Side-chain swaps in a minibinder against a Geobacter metallireducens pentapeptide repeat protein

The binder covers the N-terminal portion of a pentapeptide repeat-containing protein from Geobacter metallireducens, a surface made of a short helical segment, a strand and loops rich in hydrophobic residues. All structures and binding effects described here are computed, not measured.

Target sequence: MGQFSIAVDSEGAYIHHSRFNGANFTGADMKKVNIEKGNFTDANLTNASFTGAKLRYATFKGAVLKGADFSFADLSYTDLSSLDLGGANFRGANLEGTTLTGATFNRADFRGADLTRSRYGVTTVYDSSSSRLVEDFAPVTCAELQDAGATIDSTTKCVKGH

Starting binder, 94 residues: MSASNKNVSSSFIAKSGKEYTLPPPDVSDLTKEQKKIIKSDLSDEEALFKLLKSLPKLKKQYNEIKKKEGKKDLLKFLKIAFIFFLLIKAQLKQ

In silico complex, binder last:
Amino acid sequence: MGQFSIAVDSEGAYIHHSRFNGANFTGADMKKVNIEKGNFTDANLTNASFTGAKLRYATFKGAVLKGADFSFADLSYTDLSSLDLGGANFRGANLEGTTLTGATFNRADFRGADLTRSRYGVTTVYDSSSSRLVEDFAPVTCAELQDAGATIDSTTKCVKGH
Amino acid sequence: MSASNKNVSSSFIAKSGKEYTLPPPDVSDLTKEQKKIIKSDLSDEEALFKLLKSLPKLKKQYNEIKKKEGKKDLLKFLKIAFIFFLLIKAQLKQ
Repeated sequence: MGQFSIAVDSEGAYIHHSRFNGANFTGADMKKVNIEKGNFTDANLTNASFTGAKLRYATFKGAVLKGADFSFADLSYTDLSSLDLGGANFRGANLEGTTLTGATFNRADFRGADLTRSRYGVTTVYDSSSSRLVEDFAPVTCAELQDAGATIDSTTKCVKGH
Repeated sequence: MSASNKNVSSSFIAKSGKEYTLPPPDVSDLTKEQKKIIKSDLSDEEALFKLLKSLPKLKKQYNEIKKKEGKKDLLKFLKIAFIFFLLIKAQLKQ
């Protein structure tokens, strides 16, 4: 059994079909774990630490994130829609390409976070190819985060103006 | 402790096509001696391996994967087991 280290440096190992539906992660120390494509549907992540974790393409539908620490985590291309992100720590996190439609941000910390290419705003645009009005997404603006009570600073990558 | 992981499931499909599903990471299935392993001065890796040897289903899965599958599949199993160990450890702190 002691043939190798399994902590955070297990090279090339990926967890397939990781189903943590409804799992209780309350207060768990999950620093630097790699759970890419993990299913956290309805999971309780209250006060859990995912600092530096690799969580790309994970799903969090219905999850509770209150007090969770995602600082420096890779959450790129995750779906965070309709979640209460309030009180969660995203300092330095990669949130590129996340879906944030309907999410709330009160007291969430986004200092140093990368929110580029996020899908937050919904607007109606004319599609000339179909001759129809269609919905489209816009990245979250820094003003929207600030107005929602989130913490941001000059290092937060969000759309300026507003 | 107010929270349970009895319904938590994690699995992987090995190179052979066989699916391995680990037992739920719940402290209610542990003896006092097994809980002492988790609370000990051992590193988390040492504690995991000692606990794994004491849990018949996990021990059987480890041995089967080591014998019948490959090193990559054994690493997948151990990574899930380590994540489950961290969940059990958190339950014992509560």

Swaps always refer to binder residues, and each variant is built on and compared with the current lead, initially the starting binder.

K76A strengthens predicted binding and becomes the current lead. In the binder's fourth helix, lysine grazes target A13 and Y14, whereas alanine brushes target V8, A13 and I15. Binder S11 and I13 gain backbone hydrogen bonds to target H17 and Y14, and binder F12 settles against target I15. The smaller side chain may leave room for this strand pairing.

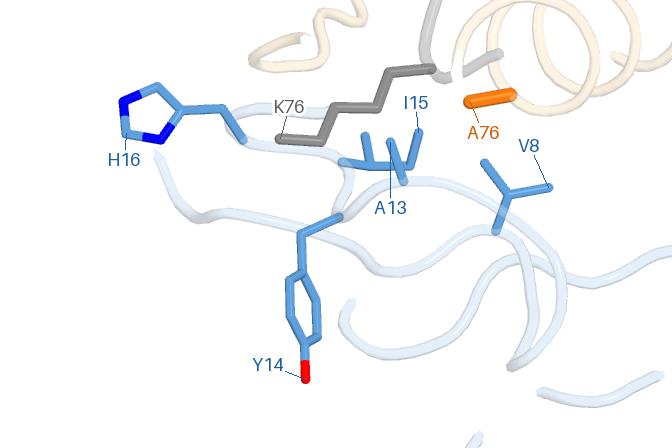
K76A near target V8, A13, Y14 and I15, with the old side chain gray, the new one orange and target residues blue. Each close-up shows one of several predicted models, with close polar atoms joined by dashes; the text follows the consensus of the predictions, so the two can differ.

P24A+S43D+L86R ranks better and is carried forward. Binder R86 trades leucine's packing against target M30 for a hydrogen bond to the target K31 backbone. Binder D43 lightly touches target M1 and F4, and position 24 stays off the interface. Contacts with target A23 and N24 are lost, and no swap can be credited individually.

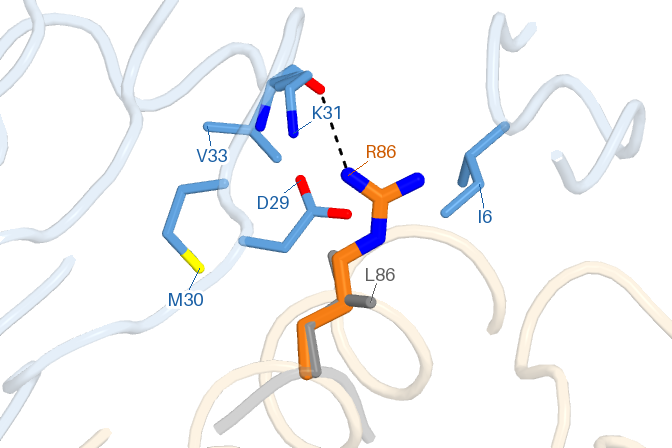
L86R beside target D29, M30 and K31.

F12T+E45F+F82V+F84D is a far poorer predicted binder, with no reliable placement on the target. In the current lead, binder F12 rests against target A13, binder E45 and F82 against target F4, and binder F84 skims target F20. Removing three aromatic rings probably costs hydrophobic packing, though the effects cannot be separated.

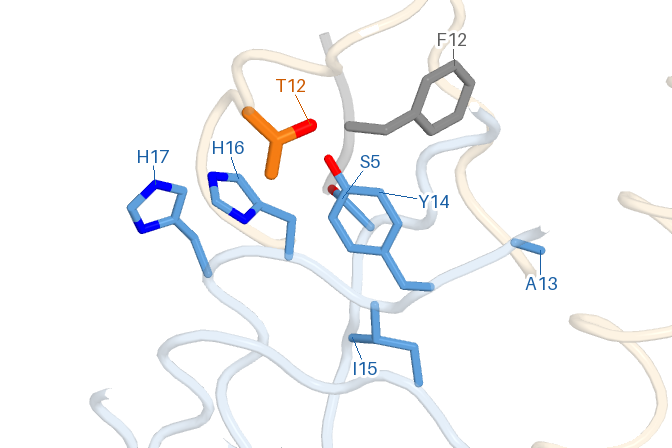
F12T near target A13, Y14 and I15.

E19R+F82D+I83E ranks much worse, and its binding mode is uncertain. Binder E19 only grazes target H16 and H17, but binder F82 lies against target F4, and binder I83 against target V33 and I35. Burying carboxylates on these nonpolar surfaces is a likely penalty.

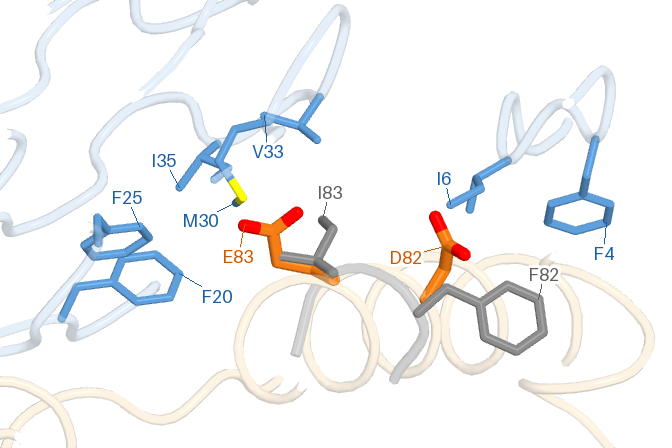
I83E and F82D laid onto the earlier pose, near target F4, V33 and I35.

With A90Q, predicted binding is much weaker. Alanine sits against target A28, while glutamine extends over target T26, G27 and A28 and hydrogen-bonds to that loop's backbone. However, binder I13 loses its pairing with target Y14, and binder K72 leaves target G12. A longer side chain may disturb the binder's seating despite adding local contacts.

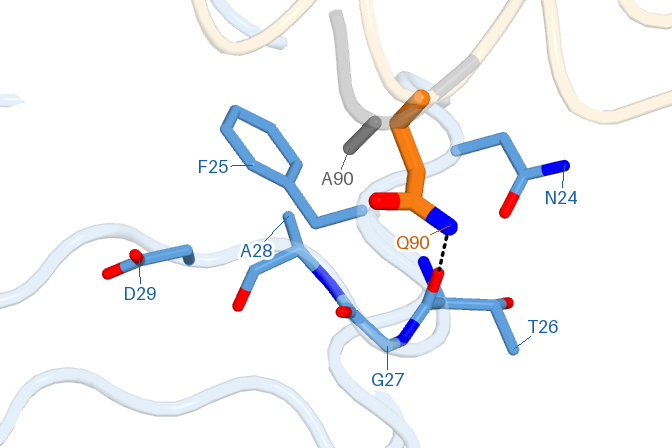
A90Q at target T26, G27 and A28.

N7R+S11Y+A14H+F82Y is computed to be strongly unfavorable, leaving no well-defined complex. Binder S11 normally pairs with the backbone of target H16 and H17, where tyrosine may be too bulky. The variant also alters binder F82, against target F4, and binder N7 and A14, which make little contact, so the cause is unresolved.

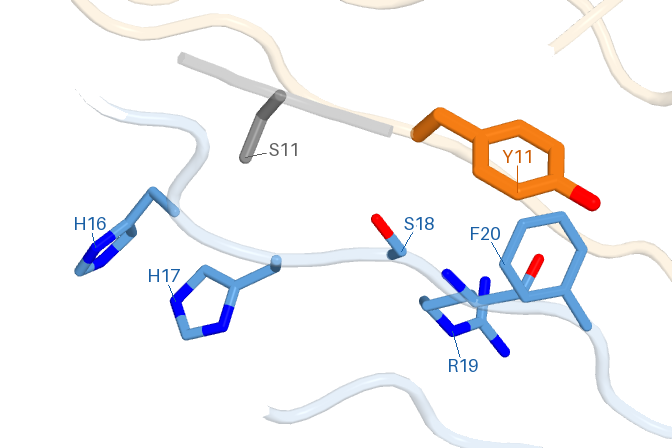
S11Y laid onto the earlier pose, near target H16, H17 and S18.

S10Y+S11T+I83L also ranks far worse and cannot be placed with confidence. The replaced serines hydrogen-bond to target H16, H17 and S18, and the isoleucine fits against target V33 and I35. Larger residues could crowd the paired strands, and leucine's different branching could spoil the hydrophobic fit.

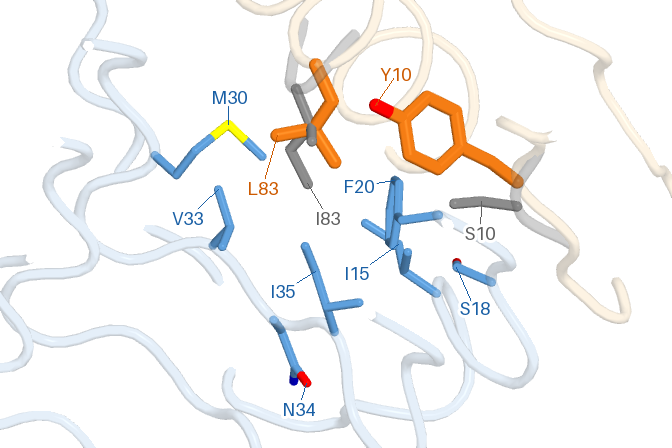
I83L and S10Y with target S18, F20, V33 and I35.

A76G greatly weakens predicted binding. Both residues just brush target A13, yet the binder shifts and its S10 stops packing against target S18. Glycine's flexibility may destabilize the helix, suggesting that this position needs a small residue that also favors helical structure.

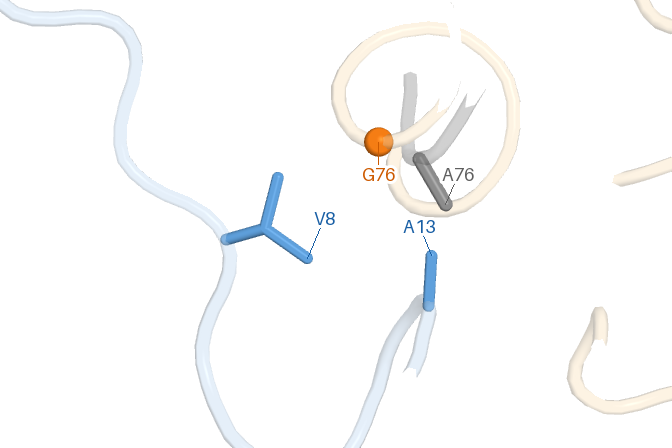
A76G near target V8 and A13.

K15E+D73V+I80W makes a much poorer predicted binder. Binder W80 keeps isoleucine's contact with target I15, binder E15 grazes target Y14, and binder V73 loses aspartate's light contact with target G12 and A13. The binder shifts, breaking hydrogen bonds from its S9 and S10 to target R19 and S18. Tryptophan's bulk is one possible cause.

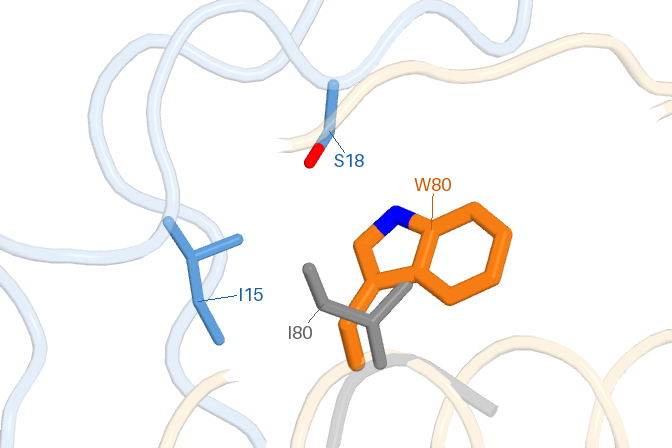
I80W near target I15 and S18.

A90E is computed to be highly unfavorable. Alanine's contact with target A28 gives way to a complex too uncertain to interpret. Together with the glutamine result, this suggests that the site tolerates long polar side chains poorly, charged or not.

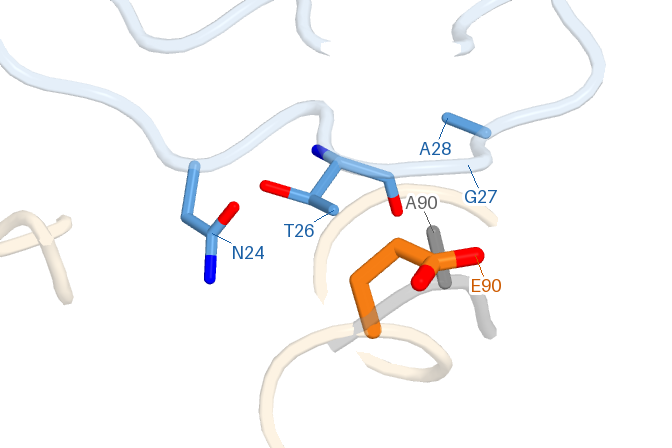
A90E near target T26, G27 and A28.

For S9N+A14I+F84Y, predicted binding is far weaker. Binder N9 loses serine's backbone pairing with target R19, binder I14 skims target H16, and binder Y84 no longer reaches target F20. Binder S11 now pairs with target R19, and binder I13 with target H16. The strand thus slips out of its earlier register, which may explain the loss.

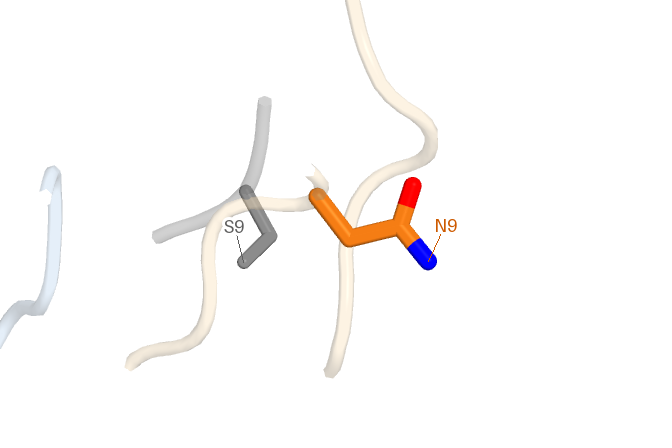
S9N, with the old binder laid onto the new pose and no target residue close enough to draw.

F12N+I80L+F82E+Q91D ranks much worse and adopts a different pose. Binder N12 and D91 lose the contacts their predecessors make with target A13 and N24. Binder L80 moves from target I15 to target F4, S5 and I6, while binder E82 leaves target F4 and grazes target V33. Replacing aromatic rings with polar groups may help unseat the binder.

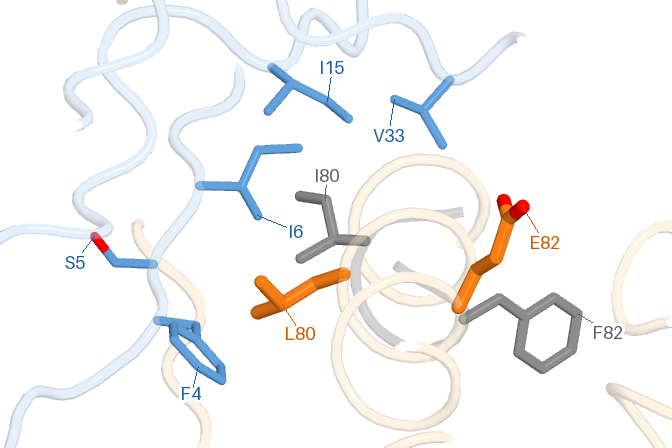
I80L and F82E near target F4, I6, I15 and V33.

E45D sharply weakens predicted binding. In the binder's second helix, aspartate keeps glutamate's contact with target F4 and adds target S5, but the pose shifts and binder F82 separates from target F4. Since the charge is unchanged, shorter reach or lower helix propensity is the likelier cause.

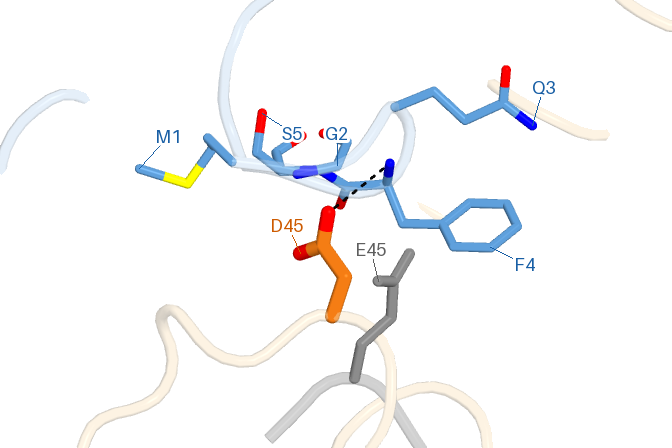
E45D near target F4 and S5.

S9E is computed to be favorable and becomes the current lead. Glutamate retains serine's backbone pairing with target R19, lies along its side chain and forms a salt bridge with it. This charge match plausibly outweighs the lost pairing of binder I13 with target Y14. Binder E45 also moves from target F4 to target I6, and binder L78 replaces F82 against target F4.

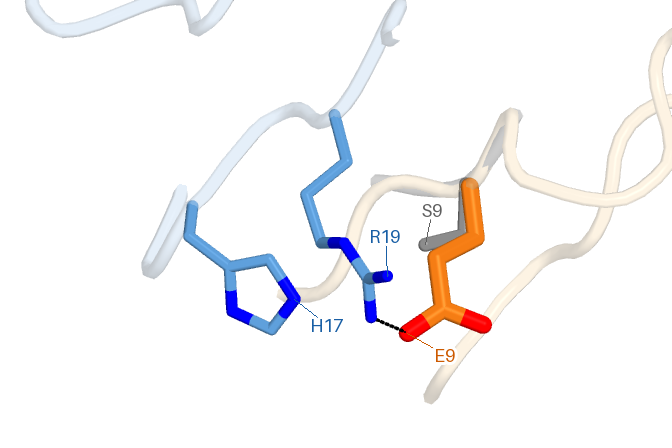
S9E beside target H17 and R19.

A76K, which restores the original lysine, ranks worse. Either residue only grazes target Y14, but binder E45 loses its hydrogen bond to the target I6 backbone. The local contacts do not explain the decline, although it agrees with the earlier preference for alanine.

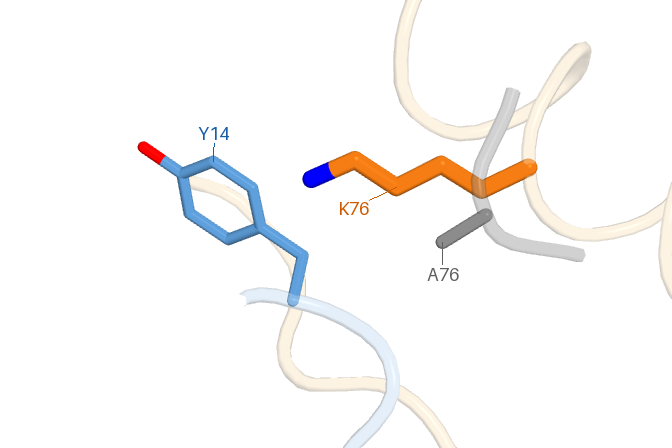
A76K near target Y14.

A3S+P23K+D26N+K79S is a better predicted binder and is kept. Binder S3 adds a hydrogen bond to target N24, and binder S79 trades lysine's salt bridge with target D9 for packing against target I6. Binder positions 23 and 26 remain off the interface. Binder F12 and I13 regain contact with target I15 and Y14, while binder E45 and F82 stop packing against target I6. Which swap matters most is unknown.

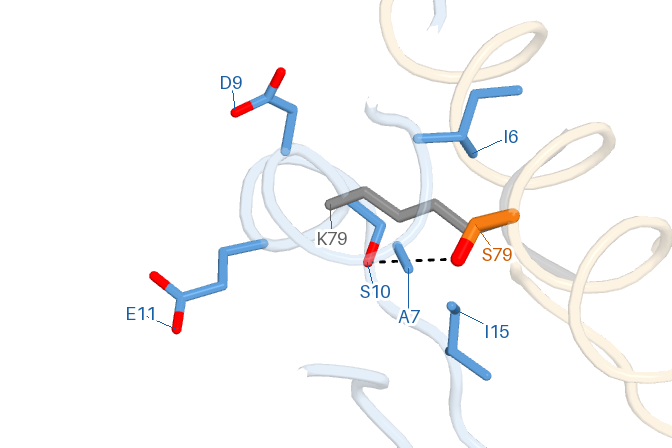
K79S near target I6 and D9.

With L87Q, predicted binding becomes much weaker. Glutamine still lies against target F25 and adds a hydrogen bond to the target N24 backbone. Binder S3 and S10 lose hydrogen bonds to target N24 and H17, however, and binder R86 comes away from target M30. An amide is probably a poor substitute for leucine against an aromatic ring.

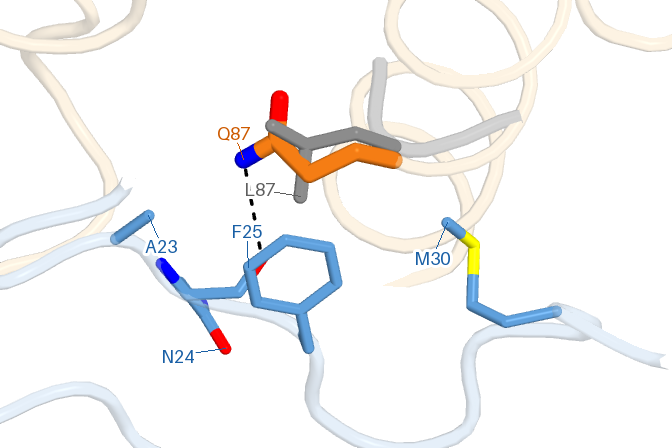
L87Q beside target N24, F25 and M30.

The best design overall carries A3S+S9E+P23K+P24A+D26N+S43D+K76A+K79S+L86R. It ranks far better than the starting binder, and its interface is predicted with confidence.

Final binder: MSSSNKNVESSFIAKSGKEYTLKAPNVSDLTKEQKKIIKSDLDDEEALFKLLKSLPKLKKQYNEIKKKEGKKDLLAFLSIAFIFFRLIKAQLKQ

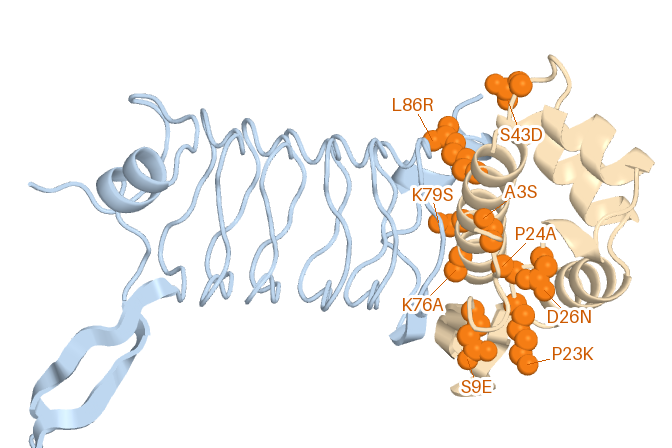
The final complex, with the target pale blue, the binder pale orange and side chains that differ from the start as orange spheres.

The predictions favor a binder that pairs a strand with target Y14 to R19 and lays a hydrophobic helix face alongside. On the binder strand, they favor glutamate at 9 opposite target R19. The serines at 10 and 11 and F12 also carry contacts, though these are altered only in combination with other swaps.

On the binder's fourth helix, I80 covers target I15, I83 meets target F20, V33 and I35, F84 meets target F20, and L87 covers target F25. At the edge of this face, binder R86 forms a salt bridge with target D29. Single swaps support leucine at binder position 87, alanine at 76 and 90, and glutamate at 45, by target F4.

The predictions disfavor glycine or lysine at 76, aspartate at 45, long polar residues at 90 and polar replacements on the hydrophobic face. An added hydrogen bond is not expected to help if it comes at the cost of strand pairing or nonpolar packing.